User: How can a small protein grip a site made mostly of loops, where greasy side chains sit among charges and backbone groups that need partners? The target is a Bacillaceae protein of the SMI1/KNR4 (SUKH-1) family, and the binder is a 64-residue minibinder.

Target: MSNNFKEIVNELDKWKQTGERVLENGTILICKVPHIAPEAWFHIIYPQIGTTAINEIEKELSVSLPEDFKEILLITNGLNIFSDSLSIYGKRNSYVREGDEAIQPYDLVLHHSEVKQFIPDNLLVIGSYNWDGSYIIYDIKTNQIHRCENYSSKVLNSWANLKTFLSDEIKRLAALFDENGIEYDENVPTTP

Starting binder: MRRPDAIVADDEETARILELAETEGYELEPQEQLGPFYVVAIKIGGQWYEVPVDLRTLKELKKR

Predicted complex (target, then binder):
Amino acid sequence: MSNNFKEIVNELDKWKQTGERVLENGTILICKVPHIAPEAWFHIIYPQIGTTAINEIEKELSVSLPEDFKEILLITNGLNIFSDSLSIYGKRNSYVREGDEAIQPYDLVLHHSEVKQFIPDNLLVIGSYNWDGSYIIYDIKTNQIHRCENYSSKVLNSWANLKTFLSDEIKRLAALFDENGIEYDENVPTTP
Amino acid sequence: MRRPDAIVADDEETARILELAETEGYELEPQEQLGPFYVVAIKIGGQWYEVPVDLRTLKELKKR
Repeated sequence: MSNNFKEIVNELDKWKQTGERVLENGTILICKVPHIAPEAWFHIIYPQIGTTAINEIEKELSVSLPEDFKEILLITNGLNIFSDSLSIYGKRNSYVREGDEAIQPYDLVLHHSEVKQFIPDNLLVIGSYNWDGSYIIYDIKTNQIHRCENYSSKVLNSWANLKTFLSDEIKRLAALFDENGIEYDENVPTTP
Repeated sequence: MRRPDAIVADDEETARILELAETEGYELEPQEQLGPFYVVAIKIGGQWYEVPVDLRTLKELKKR
């Protein structure tokens, strides 16, 4: 059970043939995409964080994180994948503006806190889609995952749980890009 | 990589530069990715600025 997220994230390894760089802090950069920018990467997989950092997130949010979401953080502290088509939030550990340490995930506490006044208390913002800024929302009461409109709890898509969400979305997004991270049709939305 | 002649824009300058780019001519040099942000050099009003933008904004800037 606990290693299912590892296997799902490992599907991103399919793009390693087009390049891989592992930073000193453990961040994994997969598949150069020079068609977007000279130093850009198709997937960024942040290193795991420990229970101390997770407890800090929970303290700042005043919310206990769902157990399966904590399982993701213990494997990867966030994701920026398919050229940021999908982002899973993590803990931002640095605000420097250049160098490898500037490569950080979207901050979960910051982004959830910005949205929380517009959504019910049982909804946790855990990520976003770049195409339209829609949010990925964890419903703590039901364990469902929703895609919601910006700054709203209006549901656009739903998945039964976090595992199904990640598995389905990585599979769907993988079909939109070739082996070099180039969109087959850049006019097709990268949202579901 | 980064341009030494570019002014590093703060948040207020970045917003102003992106607003001006909607109506004024500019030159664009994508530089690098820092997590979910792309650092670009943008020349507007005769001055190079270094600004971070998300992917959607980068794609919009490239189309203009």

Advisor: It has to cover the greasy parts without stranding the polar ones. All structures and outcomes here come from a prediction model, and real binding may differ. Each mutant is compared with the baseline, the best design so far.

User: Is binding gained or reduced with Q33Y and L58G?

Advisor: Reduced, sharply, in the prediction. The binder's Q33, on its first strand, pairs backbones with target E39, hydrogen-bonds to W41's backbone and rests against A40 and I44. L58, in its second helix, only grazes target I36. The mutant has no reliable placement, and either swap could be responsible.

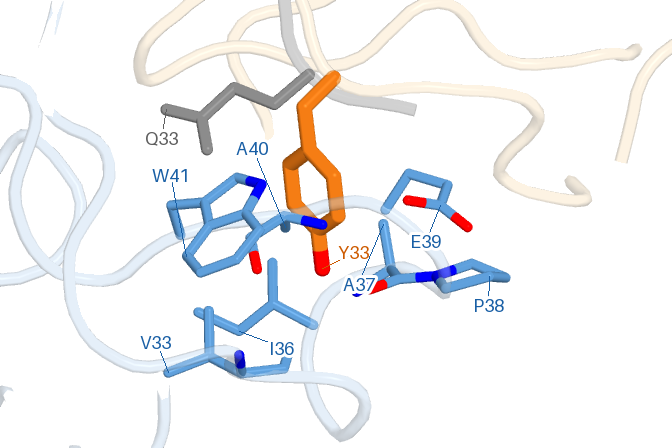
Q33Y laid onto the baseline's pose near target E39, A40 and W41, with the old side chain gray, the new orange and target residues blue. Dashes in these pictures mark polar contacts in a single prediction; only those that persist from model to model count as bonds in the text.

User: What verdict would you give R2A with E32D?

Advisor: Very unfavourable; predicted binding plunges. The binder's loop residue R2 forms a salt bridge with target E98 and hydrogen-bonds to R97's backbone, while E32 lies against target E39. Alanine drops the charge and aspartate shortens the reach, but without a trustworthy pose their effects can't be separated.

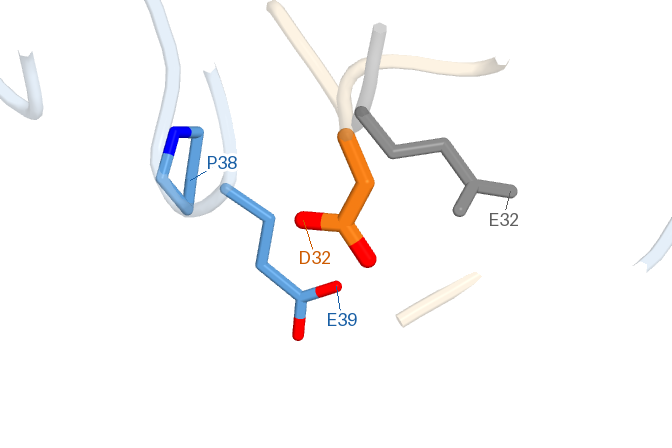
E32D beside target P38 and E39.

User: What would you expect P36L to do to binding, if anything?

Advisor: Probably weaken it greatly. P36 sits in the loop between the binder's first two strands, against target N80 and Y106. With leucine, the model finds no convincing fit. Proline's compact ring may both suit that surface and hold the turn in shape.

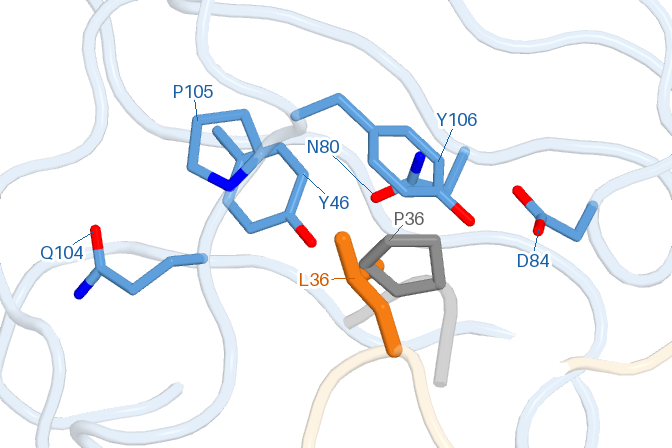
P36L near target N80 and Y106.

User: Is L55M with L58G predicted to strengthen or weaken binding?

Advisor: To weaken it severely, leaving the pose uncertain. L55, in the binder's second helix, nestles against target I36 and S83. Methionine is more flexible, and glycine both removes a greasy neighbour and tends to loosen helices. Either could matter.

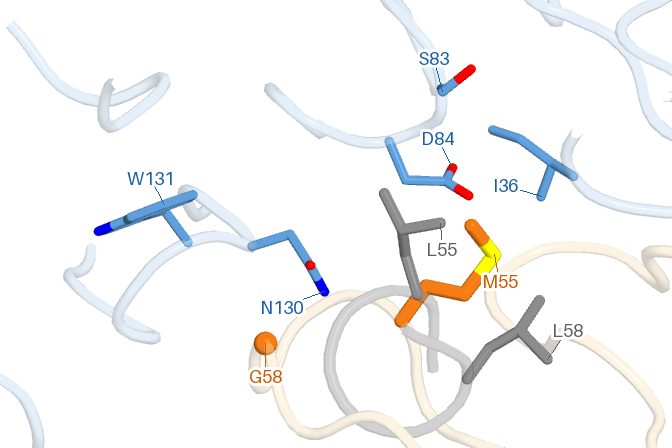
L55M and L58G laid onto the baseline's pose near target I36 and S83.

User: Does L34V with Y38E represent an improvement?

Advisor: No, a large predicted regression, with no dependable pose. The binder's L34 touches target A102, and Y38, on the second strand, covers target I36 and A40. Valine may fall short, or glutamate may bring charge onto a nonpolar patch.

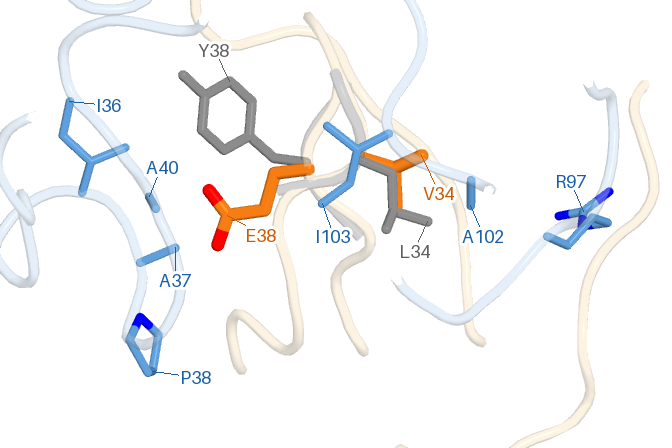
L34V and Y38E laid onto the baseline's pose near target I36, A40 and A102.

User: Is binding gained or reduced with Q31R?

Advisor: Greatly reduced, the model predicts. Q31, on the binder's first strand, only brushes target P38 and E39. Arginine might seem a natural partner for that glutamate, yet no settled complex emerges. Such light contacts don't explain the loss.

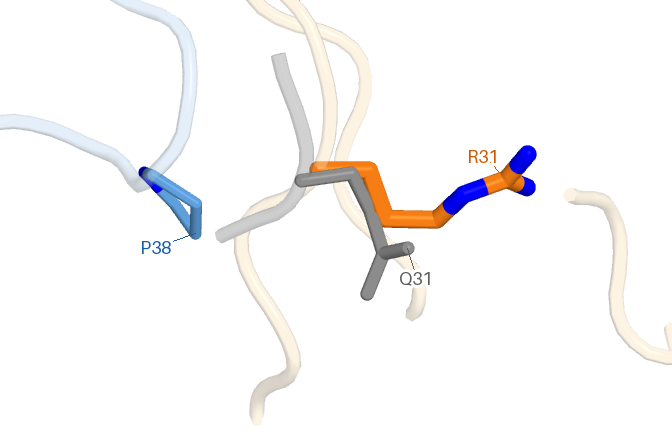
Q31R beside target P38.

User: What is your verdict on L34M?

Advisor: Unfavourable; computed binding falls steeply. Methionine keeps leucine's contact with target A102 and also reaches R97. The binder's L58 settles against target I36, and the backbone hydrogen bond with target E39 passes from binder Q33 to Q31. The longer side chain may nudge the strand out of its preferred position.

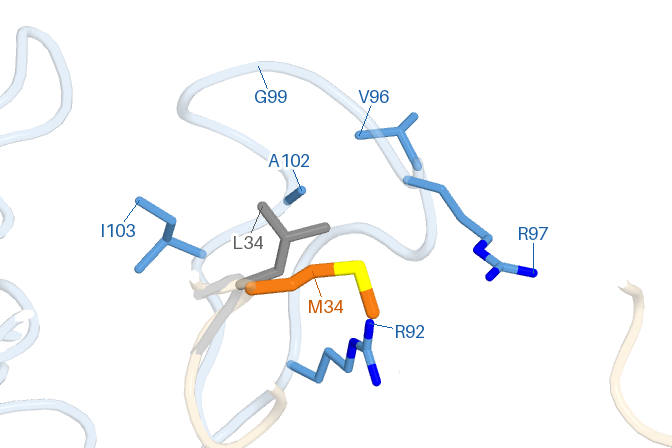
L34M near target R97 and A102.

User: What would you expect from Q31H with P36A?

Advisor: Probably much weaker binding, and the model can't place this mutant with confidence. Histidine alters the light touch on target P38 and E39, while alanine removes the ring that meets N80 and Y106. Both positions also fare badly with single swaps, so either could be the cause.

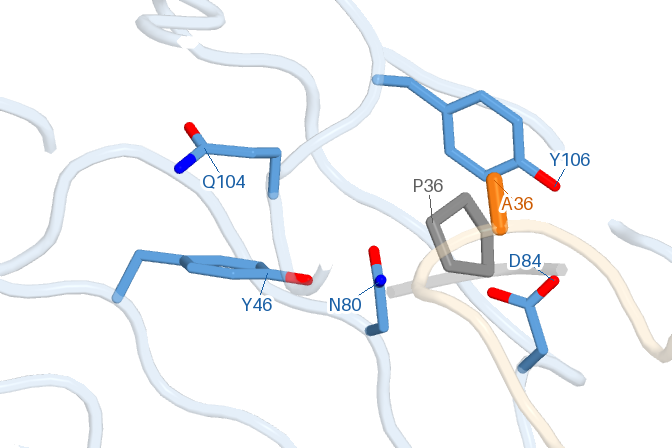
P36A near target N80 and Y106.

User: Is I44L with P52D predicted to strengthen or weaken binding?

Advisor: To strengthen it. The binder's position 44, on the second strand, has no steady target contact with either side chain. On the third strand, P52 only skims target R97, whereas D52 forms a salt bridge with it. Binder E50 now bridges to R97 too, although binder R2 sits near that like charge. Acids around the arginine plausibly explain the gain, but neither swap is tested alone. Both enter the baseline.

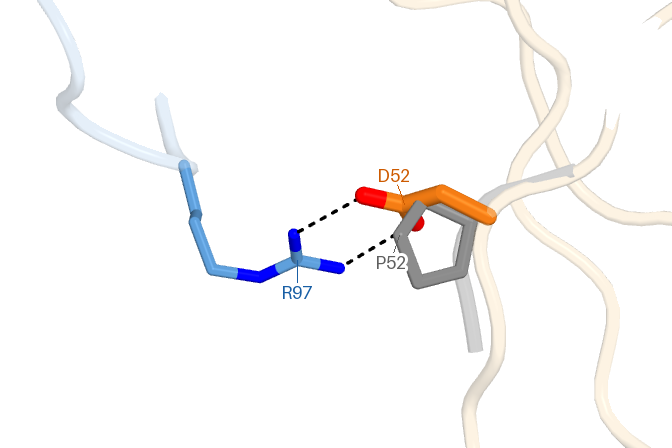
P52D beside target R97.

User: Does L58M represent an improvement?

Advisor: No, a predicted regression. Methionine presses against target I36, which leucine only grazes, but the binder's L34 loses its contact with target A102. Closer packing here may come at the expense of the fit elsewhere.

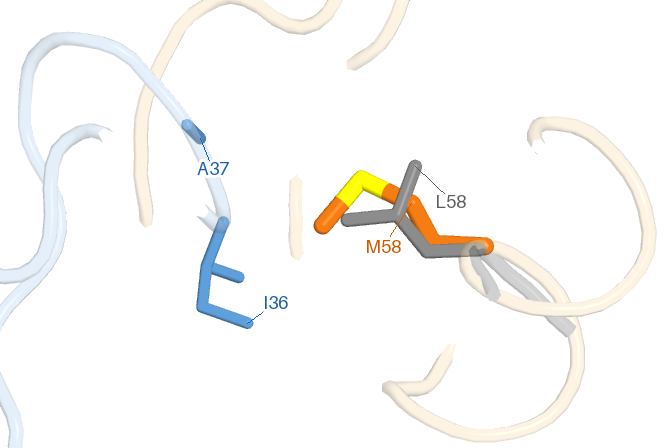
L58M near target I36 and A37.

User: Is binding gained or reduced with E32Y and Q33K?

Advisor: Heavily reduced, by the prediction, and the pose becomes doubtful. Both swaps change the binder strand running along target E39. Tyrosine adds bulk, and lysine puts a charge where glutamine's neutral amide lies near target A40, W41 and I44. Their shares of the loss are unknown.

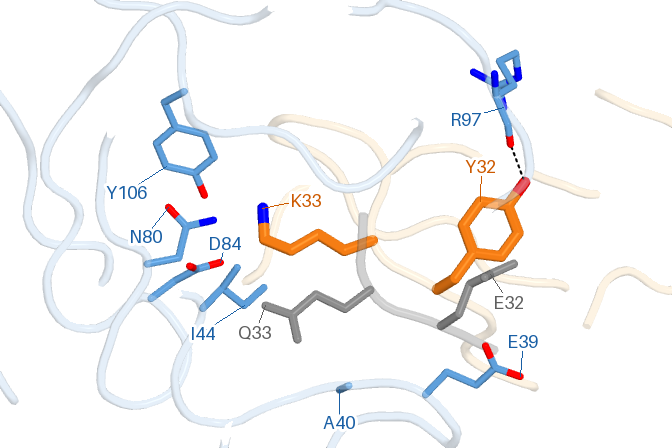
E32Y and Q33K near target E39, A40 and I44.

User: What verdict would you give L58E?

Advisor: Strongly unfavourable; expected binding drops and no credible pose remains. Leucine's slight contact with target I36 is nonpolar, so a carboxylate is a poor substitute. Since methionine also does worse, leucine's shape may matter as well as its greasiness.

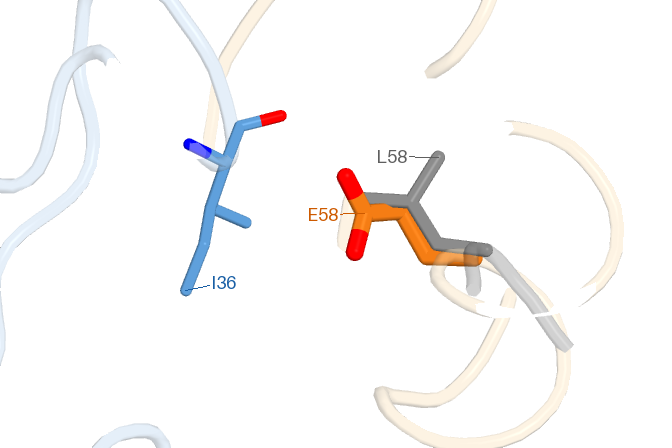
L58E laid onto the baseline's pose beside target I36.

User: What would you expect G25P to do, if anything?

Advisor: Probably strengthen binding. Neither glycine nor proline at this binder loop position makes steady contact with the target, so contacts don't explain the gain. Proline might stiffen the stretch leading into the first strand. The baseline now includes G25P.

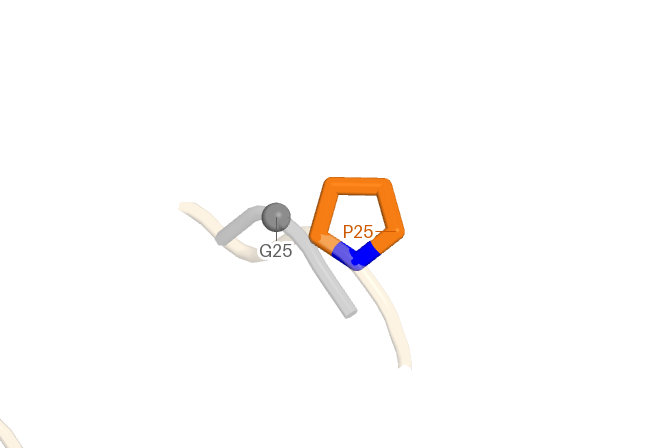
G25P, with no target residue close enough to be drawn.

User: Is V39I with L55F predicted to strengthen or weaken binding?

Advisor: To weaken it considerably. On the binder's second strand, isoleucine brushes target R97 just as valine does, and phenylalanine keeps leucine's contacts with I36 and S83. Binder R2 gains a salt bridge with target E98 and R56 leans on W131, but V8 comes away from R97. The added bulk may shift the fit, though the contacts single out neither swap.

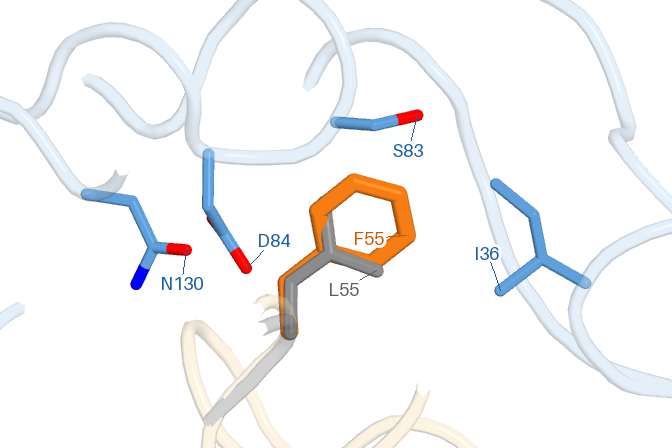
L55F near target I36 and S83.

User: Does G35D represent an improvement?

Advisor: No, a severe predicted regression, without a believable pose. The binder's G35, in the loop after the first strand, lies just within reach of target I44, Y46, N80, D84, I103 and Q104. Aspartate probably crowds this hollow and brings negative charge near D84.

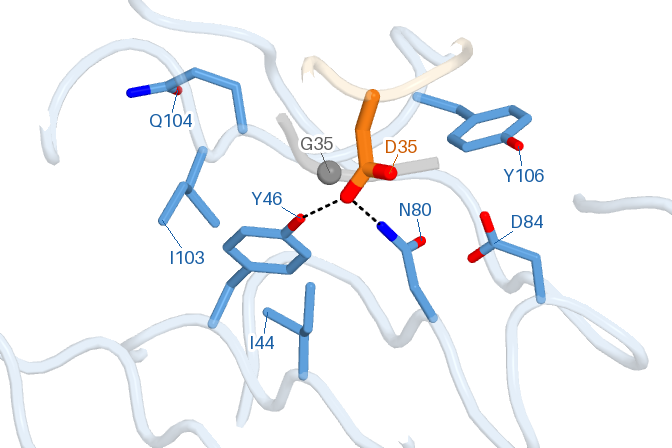
G35D among target I44, Y46, N80, D84, I103 and Q104.

User: Is binding gained or reduced with P36M and R56H?

Advisor: Much reduced, in the model. Methionine keeps proline's contact with target Y106 but loses N80. In the binder's second helix, R56 hydrogen-bonds with the backbone of target N130 and W131, which histidine scarcely reaches. Binder V8 also leaves target R97, and Y38 loses a hydrogen bond to target D84. Either swap could contribute.

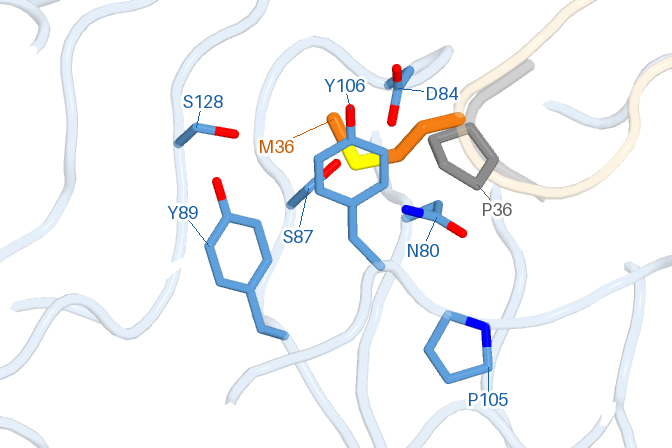
P36M near target N80 and Y106.

User: What verdict would you give Q33P?

Advisor: Very unfavourable; predicted binding collapses, with no secure pose. Proline lacks both the backbone NH used in strand pairing and glutamine's side-chain amide, which threatens the bonds to target E39 and W41. Tyrosine and lysine keep that NH and also fare badly, albeit alongside other swaps, so glutamine's side chain may matter too.

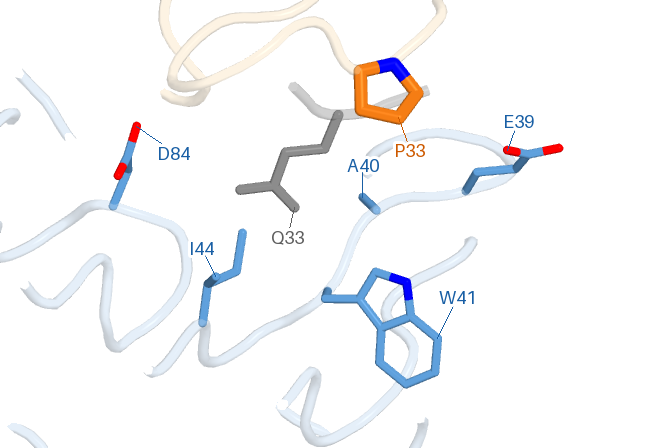
Q33P near target E39, A40 and W41.

User: Which design comes out best overall?

Advisor: The one carrying G25P, I44L and P52D. It is predicted to bind far better than the starting binder, with a confidently modelled interface.

Final binder: MRRPDAIVADDEETARILELAETEPYELEPQEQLGPFYVVAIKLGGQWYEVDVDLRTLKELKKR

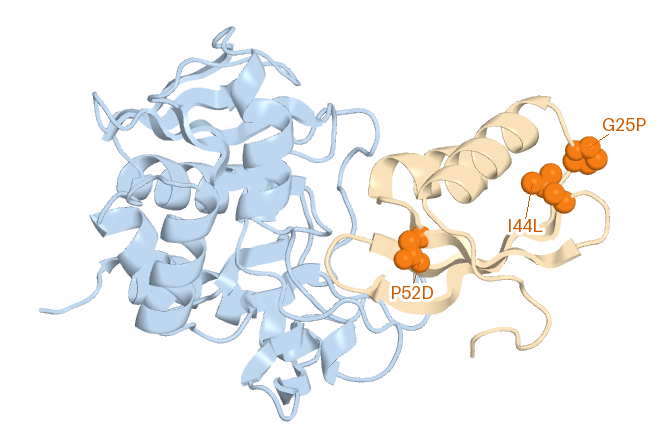
The final complex, with the target pale blue, the binder pale orange and side chains that differ from the start as orange spheres.

User: What does this target want from a binder?

Advisor: The predictions favor a strand that pairs with the backbone of target E39 through binder Q31 and Q33, with glutamine kept at both. Next come leucine at 34 against target A102, glycine at 35 where room looks scarce, and proline at 36 against N80 and Y106, with F37 also on Y106.

Around target I36, they favor the binder's Y38, which also hydrogen-bonds to target D84, and leucines at 55 and 58. Long basic side chains serve the edges: binder R56 meets the backbone of target N130 and W131, K59 pairs with E183, and K62 reaches the backbone of H35 and I36. The evidence for 38, 55 and 56 comes from paired swaps, and 37, 59 and 62 are untested.

The favored additions lie outside that core: an aspartate at 52 joining E50 around target R97, introduced together with I44L, and a proline at 25, away from the target. The predictions argue against charge at binder positions 31, 35 and 58, proline at 33, and trading snug leucines for methionine merely to add contact.